The site on this target, a putative gamma-glutamylcyclotransferase from Draconibacterium, mixes two kinds of chemistry. Isoleucines, alanines and a proline lie among glutamate, lysine and tyrosine, so a binder must cover nonpolar surface while accommodating nearby charges and hydrogen-bonding groups. All structures and binding verdicts here come from computation, not from experiment.

Target sequence: MINVFVYGSLLFPEIADGLCGQTVKSEVATLKGFARVAIKGADYPAIIPMKNSEVKGKVLLHLNEKAIGLLAFYEGNEYKIVPVEVETDSLIINAIAFVWKAGYEFLEDFDWNKAQFKSESLEFYRDEIIPATVKEYYNQ

Starting nanobody sequence: EVKLVESGGGLVQPGGSLRLSCAASGSTSNLFLMGWYRQTPGKQRDLVADILVEGTPNYGDSVKGRFTISRDNTKNTVYLQMNSLKPEDTAVYYCYGYTRDLTPYWGQGTQVTVSS

Predicted structure:
């Protein structure tokens, strides 16, 4: 069982639960030492190491190996798995995060817009992207 | 305590192939993630490939399509098939892994040299 810190599309239960095939328990969490940035031409964000910065997101709790595999498949080759410590109310939790590895030239210098994603992208992800991703994962 | 033991490095001509292995001992369960980083002198370690215990792989951009990572969970062992080797693949290859409590482990490294 592994905890996962999320900061983009997986903040939305419609996406996280749909991808994992179950209701995922989560808590509000902060990751220090990283910054979240928008990606050029994409509706999803990246995080990169950045001293004196932090990312507010969620920690998805106690995911099994299959759920982690689905998350890794969904995230793809643009990201790598990095062990991190995240802060909840008064606890530090060990988790993994999907950290950008594809190159900084693809990134904007401004933060990702969660509200814009919700209004413009969330329904398409819920209804099209996530079901297709799950089907592809199991069909190999 | 987990110990990672690499094998399979060596000298090969450009265009050749090598197969690396890394066995984990001292763990009662399979490692959550296993894979390789490589390092050339004067540079930081770069991700070559890793693979989750569930079987989903991830590759560095420079090796995708040429290298294949796999694992045998009955042996707690990860394999890296390296095809179409280039001089720029010359490096020390370090096996690494994480336990389920996210403790990192590193092997001592194995030299791969691609040279005519």
């Amino acid at each position: 069982m592994i905890n996962v810190f999320v900061y983009g599309s997986l903040l939305f239960p419609e996406i996280a639960d749909g991808l994992c095939g179950q209701t995922v328990k989560s808590e509000v969490a902060t990751l220090k030492g990283f910054a979240r940035v928008a990606i050029k031409g994409a509706d999803y964000p990246a995080i990169i190491p950045m001293k004196n910065s932090e990312v507010k997101g969620k920690v998805l709790l106690h995911l099994n190996e299959k759920a982690i595999g689905l998350l890794a498949f969904y995230e793809g080759n643009e990201y790598k798995i990095v062990p991190v410590e995240v802060e909840t109310d008064s606890l530090i939790i060990n988790a993994i995060a999907f950290v950008w590895k594809a190159g900084y030239e693809f990134l904007e210098d401004f933060d990702w817009n969660k509200a814009q994603f919700k209004s413009e992208s969330l329904e398409f992800y819920r209804d099209e992207i996530i079901p297709a991703t799950v089907k592809e994962y199991y069909n190999q | 305590e987990v110990k990672l033991v690499e094998s399979g490095g060596g000298l090969v001509q450009p265009g050749g192939s090598l197969r690396l292995s890394c066995a984990a001992s001292g763990s009662t369960s399979n490692l959550f993630l296993m894979g390789w980083y490589r390092q050339t002198p004067g540079k930081q370690r770069d991700l070559v490939a890793d693979i989750l215990v569930e079987g989903t792989p991830n590759y560095g951009d420079s090796v995708k399509g040429r290298f294949t990572i796999s694992r045998d969970n009955t042996k707690n062992t990860v394999y890296l098939q390296m095809n179409s080797l280039k001089p720029e693949d010359t490096a020390v290859y370090y096996c690494y892994g994480y336990t389920r409590d996210l403790t990192p482990y590193w092997g001592q490294g194995t030299q791969v040299t691609v040279s005519s």

Numbering runs sequentially along each chain and follows no antibody scheme. In the starting model, the binder's CDR2 lies against the target helix bearing Glu65, Ile68, Gly69 and Ala72, and reaches the backbone of target Asn77 and Tyr79. CDR1 and CDR3 cover target Ile2, Pro83 and the strand from Asn94 to Ile96, while the framework meets target Lys101. Each mutant is made from and compared with the reference, the best design so far, which is initially the starting nanobody.

Phe32→Leu, in CDR1, is inferior by the score. The phenyl ring spans target Ile2, Ile68 and Ile96, whereas leucine reaches only Ile2. Binder Leu33 gains contact with target Ile81, but this apparently does not make up for the lost coverage.

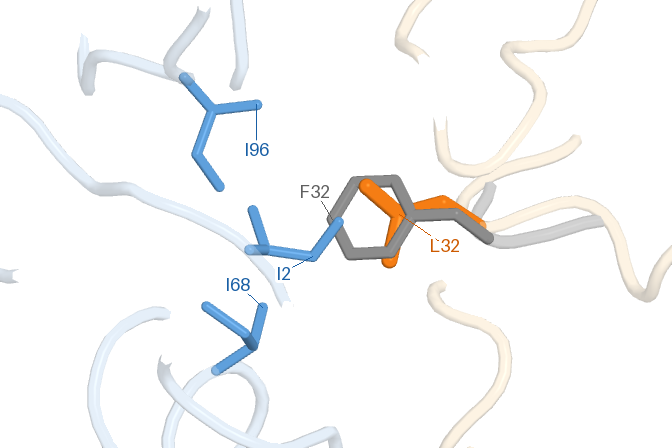
Phe32→Leu beside target Ile2, Ile68 and Ile96, with the old side chain gray, the new one orange and the target's residues blue. Dashes in these pictures mark polar contacts in a single prediction; some don't hold up in repeat predictions, and the text doesn't count them.

The mutant combining Leu33→Thr, Leu52→Phe, Asn58→Leu and Tyr98→Met is far inferior by the score, and no reliable binding pose emerges. In CDR2 of the reference, Leu52 rests on target Ile68 and Ile81, and Asn58 hydrogen-bonds to the backbone of target Tyr79. Phenylalanine may crowd the first site and leucine cannot make that bond, but no single change can be blamed.

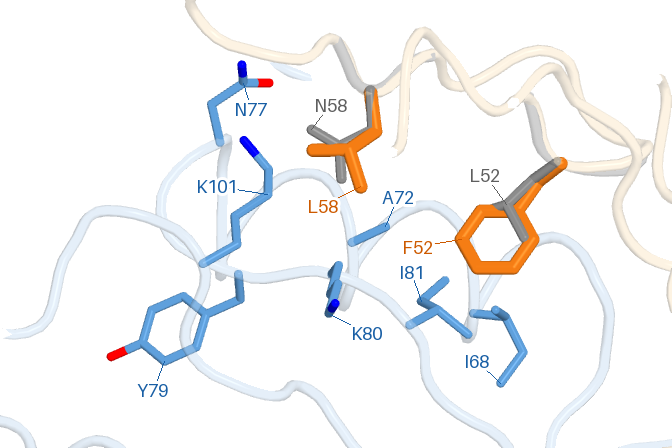
Asn58→Leu and Leu52→Phe, laid onto the reference pose near target Ile68, Tyr79 and Ile81.

Phe32→Pro, Leu33→Thr, Val53→Phe and Asn58→Met together give a much inferior score, again without a dependable complex. Proline removes the ring that covers three target isoleucines and restricts the CDR1 backbone. Methionine lacks the amide that binds target Tyr79, and phenylalanine adds bulk beside target Glu65. Any of these could contribute.

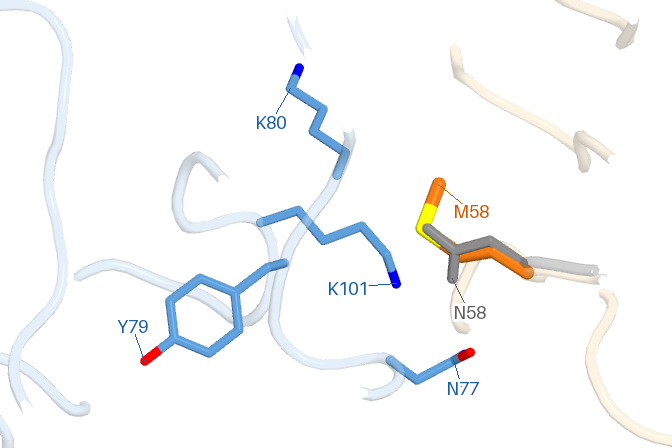
Asn58→Met, overlaid on the reference pose near target Asn77, Tyr79, Lys80 and Lys101.

With Leu52→Thr, Glu54→Ile, Tyr98→Phe and Leu102→Phe, the design is also greatly inferior, and its placement is uncertain. Binder Glu54 had lain against target Glu65 and Gly69 and hydrogen-bonded to Tyr137, a bond unavailable to isoleucine. In CDR3, Leu102 had covered target Asn94, Ala95 and Ile96, where a rigid ring may fit poorly.

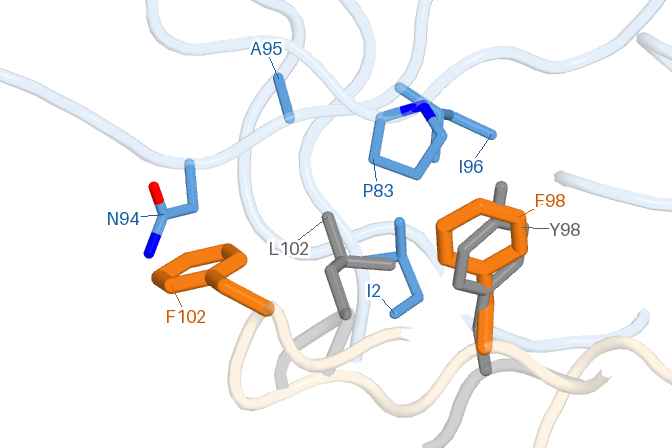
Leu102→Phe and Tyr98→Phe, placed on the reference pose near target Pro83, Asn94, Ala95 and Ile96.

The pair Val53→Ile and Tyr98→His proves far inferior by the score. Binder Val53 contacts target Glu65 and Tyr98 lies on target Pro83, but the mutant has no convincing pose to compare. A more polar ring may suit the proline less well, or the extra carbon may crowd the helix.

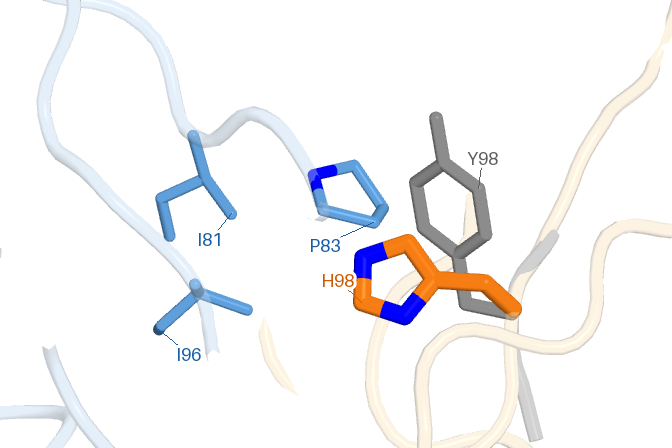
Tyr98→His, overlaid on the reference pose near target Ile81, Pro83 and Ile96.

Pro104→Ala, in CDR3, is superior by the score and is carried forward in the new reference. Neither residue keeps a steady contact with the target, although binder Leu33 now settles against target Ile81. The effect is probably indirect, perhaps because releasing the proline's backbone constraint lets the loops adjust.

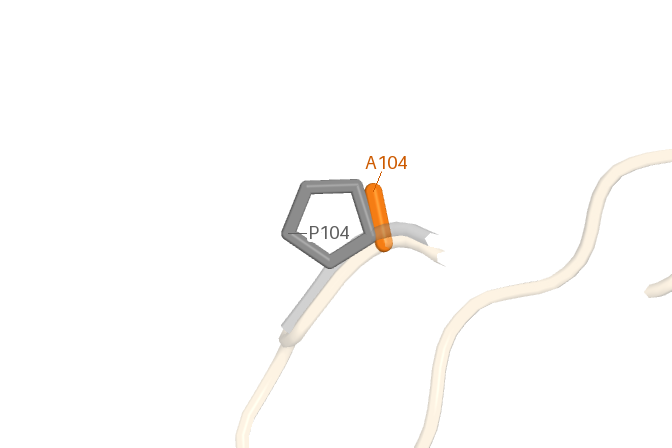
Pro104→Ala, with no target residue close enough to be drawn.

Glu54→Val with Leu102→Val is inferior by a wide margin. Val54 keeps only target Glu65, giving up Gly69 and the hydrogen bond to Tyr137. Val102 retains the target's Asn94–Ile96 strand and adds Pro83. Elsewhere, binder Tyr98 picks up target Ile81, but binder Leu52 loses it and Thr56 leaves target Ala72. The losses cluster in CDR2, suggesting a looser hold on the helix.

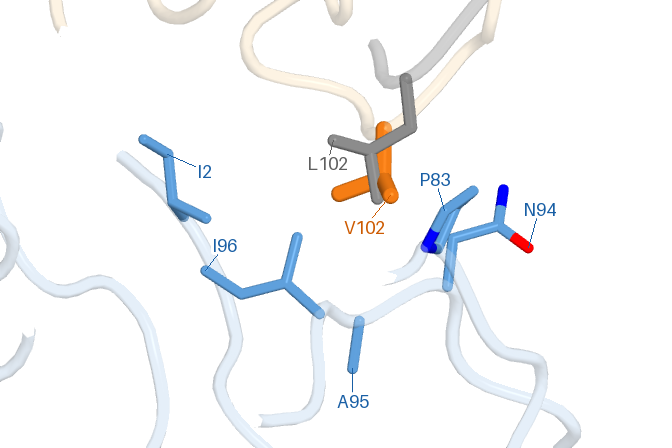
Leu102→Val beside target Ile2, Pro83, Asn94, Ala95 and Ile96.

Phe32→Leu, repeated on the Ala104 reference, is far inferior by the score. Leucine again keeps target Ile2 while losing Ile68 and Ile96, and binder Arg100 moves against Ile2 as well. In this setting, too, the smaller side chain seems to leave nonpolar surface uncovered.

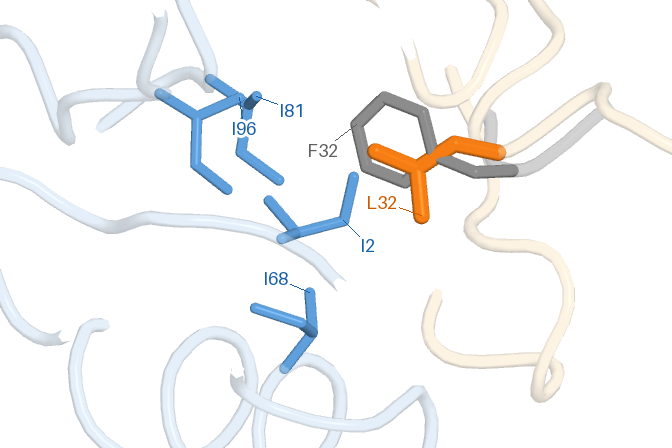
Phe32→Leu among target Ile2, Ile68, Ile81 and Ile96.

Leu52→Lys alone yields a sharply inferior score, with no credible docking. Leucine sits against target Ile68 and Ile81, bridging helix and strand. Lysine would bring a charge into that nonpolar spot, and the cost of stripping away its water is a likely explanation.

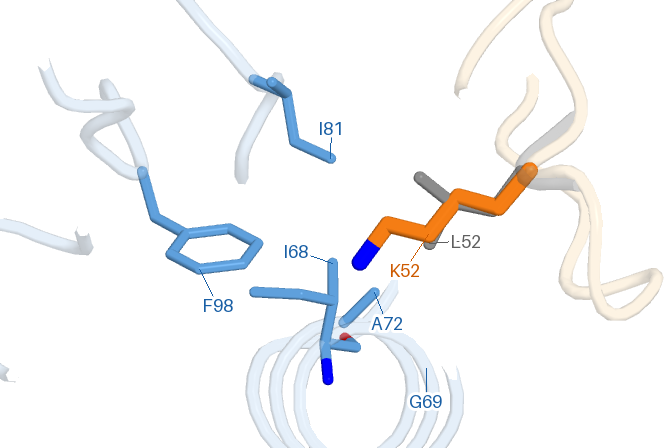
Leu52→Lys, laid onto the reference pose near target Ile68, Gly69, Ala72 and Ile81.

The score rates Asn58→Gly, Tyr98→Arg, Arg100→Ser and Leu102→Asp, made together, as far inferior, and the pose is unresolved. The mutant gives up the side chains that bond to target Tyr79 and form a salt bridge with target Glu65. It also puts charges where the binder had covered target Pro83, Ala95 and Ile96. These effects cannot be separated.

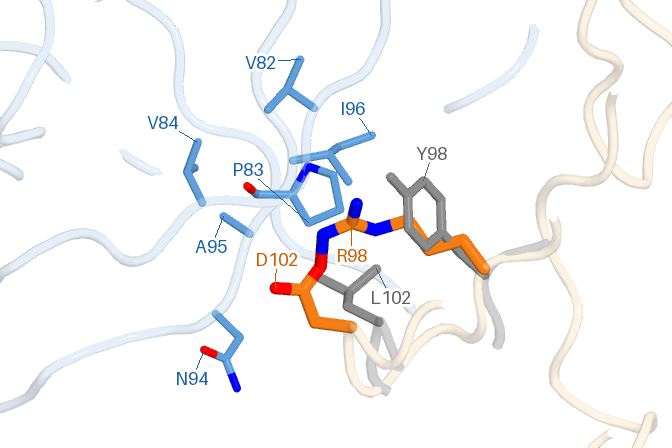
Leu102→Asp and Tyr98→Arg, placed on the reference pose near target Pro83, Asn94, Ala95 and Ile96.

Glu54→Val by itself is strongly inferior by the score. Valine touches target Glu65 but reaches neither Gly69 nor Tyr137, and it cannot accept the tyrosine's hydrogen bond. This change could therefore account for the earlier decline of its pairing with Leu102→Val.

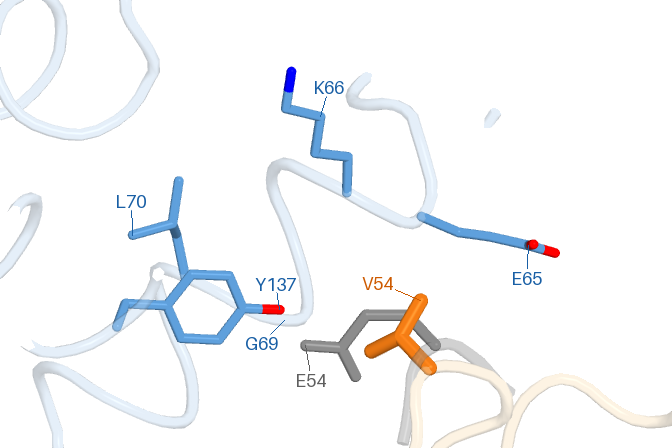
Glu54→Val beside target Glu65, Gly69 and Tyr137.

Thr56→Asp, in CDR2, leaves the design far inferior and without a trustworthy pose. Threonine lies against target Ala72 and Phe73, neither of which offers a partner for a carboxylate. Burying a charge there, close to the binder's own Glu54, is probably unfavorable.

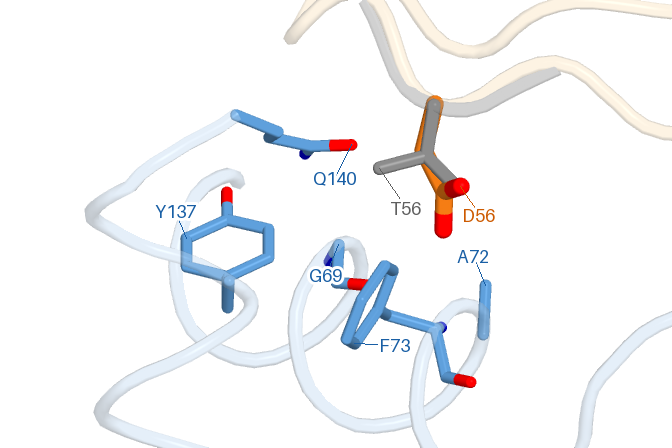
Thr56→Asp, overlaid on the reference pose near target Gly69, Ala72, Phe73 and Tyr137.

Tyr98→Leu with Arg100→Ser is superior by the score, and both CDR3 changes enter the reference. Leucine preserves the contact with target Pro83. Serine gives up the salt bridge to target Glu65 and only grazes Met1 and Ile2, while binder Thr56 slips off target Ala72. The contacts do not explain the gain, and neither change can be credited alone, but the salt bridge is evidently dispensable here.

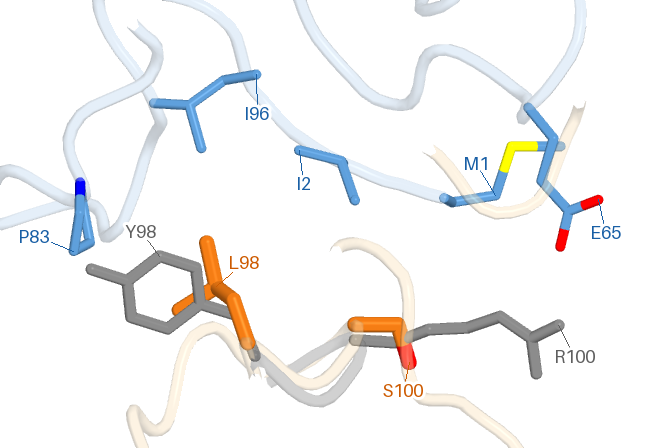
Tyr98→Leu and Arg100→Ser near target Met1, Ile2, Glu65, Pro83 and Ile96.

Glu54→Val with Thr56→Val is essentially level with the reference by the score and is not kept. Position 54 trades target Gly69 and the Tyr137 hydrogen bond for contact with Glu65. Val56, with a methyl in place of threonine's hydroxyl, sits firmly on target Gly69, Ala72 and Tyr137, which Thr56 only brushed. It thus appears to cover what Glu54 vacates, although CDR3 has also changed since Glu54→Val was tested alone.

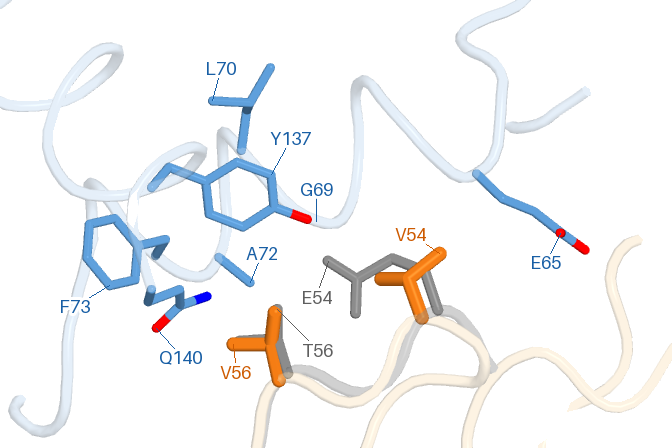
Thr56→Val and Glu54→Val beside target Glu65, Gly69, Ala72 and Tyr137.

Combining Leu52→Glu, Tyr59→Ile, Leu98→Val and Leu102→Phe produces a far inferior score and no well-defined complex. Glutamate, like lysine before it, brings a charge to target Ile68 and Ile81. Binder Tyr59 bonds to target Asn77 and Lys101 through its backbone, so isoleucine need not break those bonds directly. The CDR3 changes reshape the surface facing target Pro83 and Ile96, and their share is unknown.

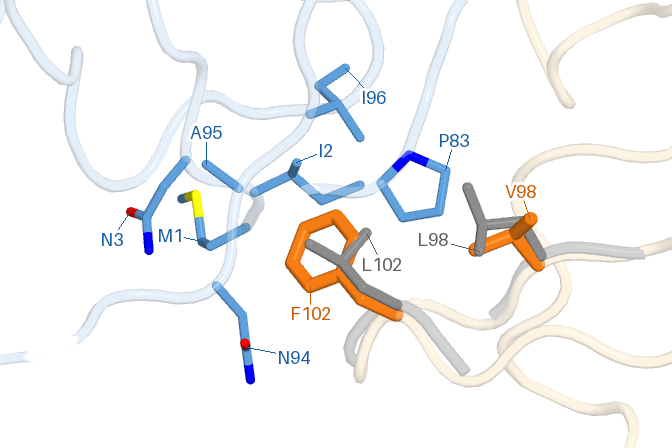
Leu102→Phe and Leu98→Val, laid onto the reference pose near target Ile2, Pro83, Asn94 and Ile96.

Phe32→Leu, Glu54→Val, Thr56→Val and Leu102→Val together are superior by the score and form the new reference. The two CDR2 valines repeat their contacts with target Glu65, Gly69, Ala72 and Tyr137. Leu32 touches target Ile2 and Ile68, where Phe32 in the preceding reference touched Ile2 and Ile96. Val102 exchanges target Ile2 for Pro83 and keeps the Asn94–Ile96 strand. Since the CDR2 pair alone was neutral, the gain depends on adding Leu32, Val102 or both. Leu32 now reaches two isoleucines, which may explain why a change that was harmful alone is accommodated.

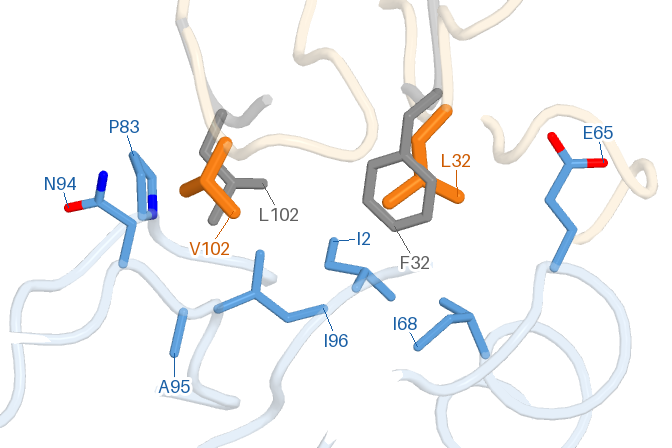
Leu102→Val and Phe32→Leu near target Ile2, Ile68, Pro83 and Ile96.

This mutant is the best design overall, far superior to the start by the score and with a confidently predicted interface. It carries Phe32→Leu, Glu54→Val, Thr56→Val, Tyr98→Leu, Arg100→Ser, Leu102→Val and Pro104→Ala.

Final sequence: EVKLVESGGGLVQPGGSLRLSCAASGSTSNLLLMGWYRQTPGKQRDLVADILVVGVPNYGDSVKGRFTISRDNTKNTVYLQMNSLKPEDTAVYYCYGLTSDVTAYWGQGTQVTVSS

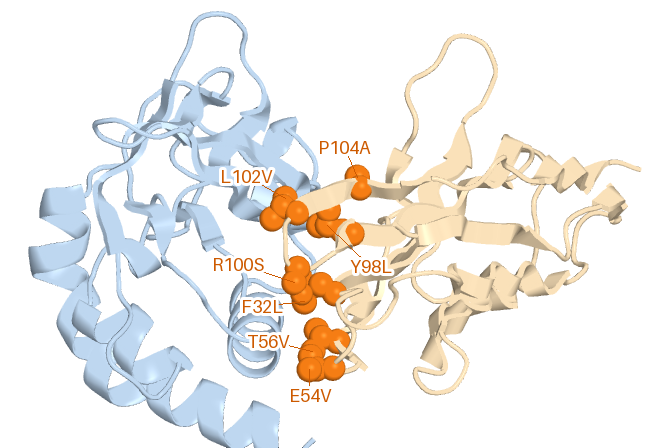
The final complex, with the target pale blue, the binder pale orange and the side chains that differ from the start as orange spheres.

For this target, the predictions favor compact aliphatic side chains across the nonpolar surface. Binder Leu32, Leu33 and Leu52 cover target Ile2, Ile68 and Ile81, while Leu98 and Val102 cover Pro83 and the Asn94–Ile96 strand. Valines at binder positions 53, 54 and 56 line the helix from Glu65 to Ala72 and reach Tyr137. The best model retains its polar anchors: Asn58 to the target's Tyr79 backbone, the Tyr59 backbone to target Asn77 and Lys101, and a framework salt bridge from Asp61 to that lysine, which Leu47 also contacts. Alanine is preferred to proline at binder position 104, and position 100 does not need arginine.

The predictions argue most directly against lysine at binder position 52 and aspartate at 56, where a charge meets nonpolar surface. Replacing Asn58 or putting phenylalanine at 102 also looks risky, though both were tested only in combinations. Leu32 and Val54 are disfavored as single changes and appear to need support from the surrounding side chains, so they are best judged as part of the full set.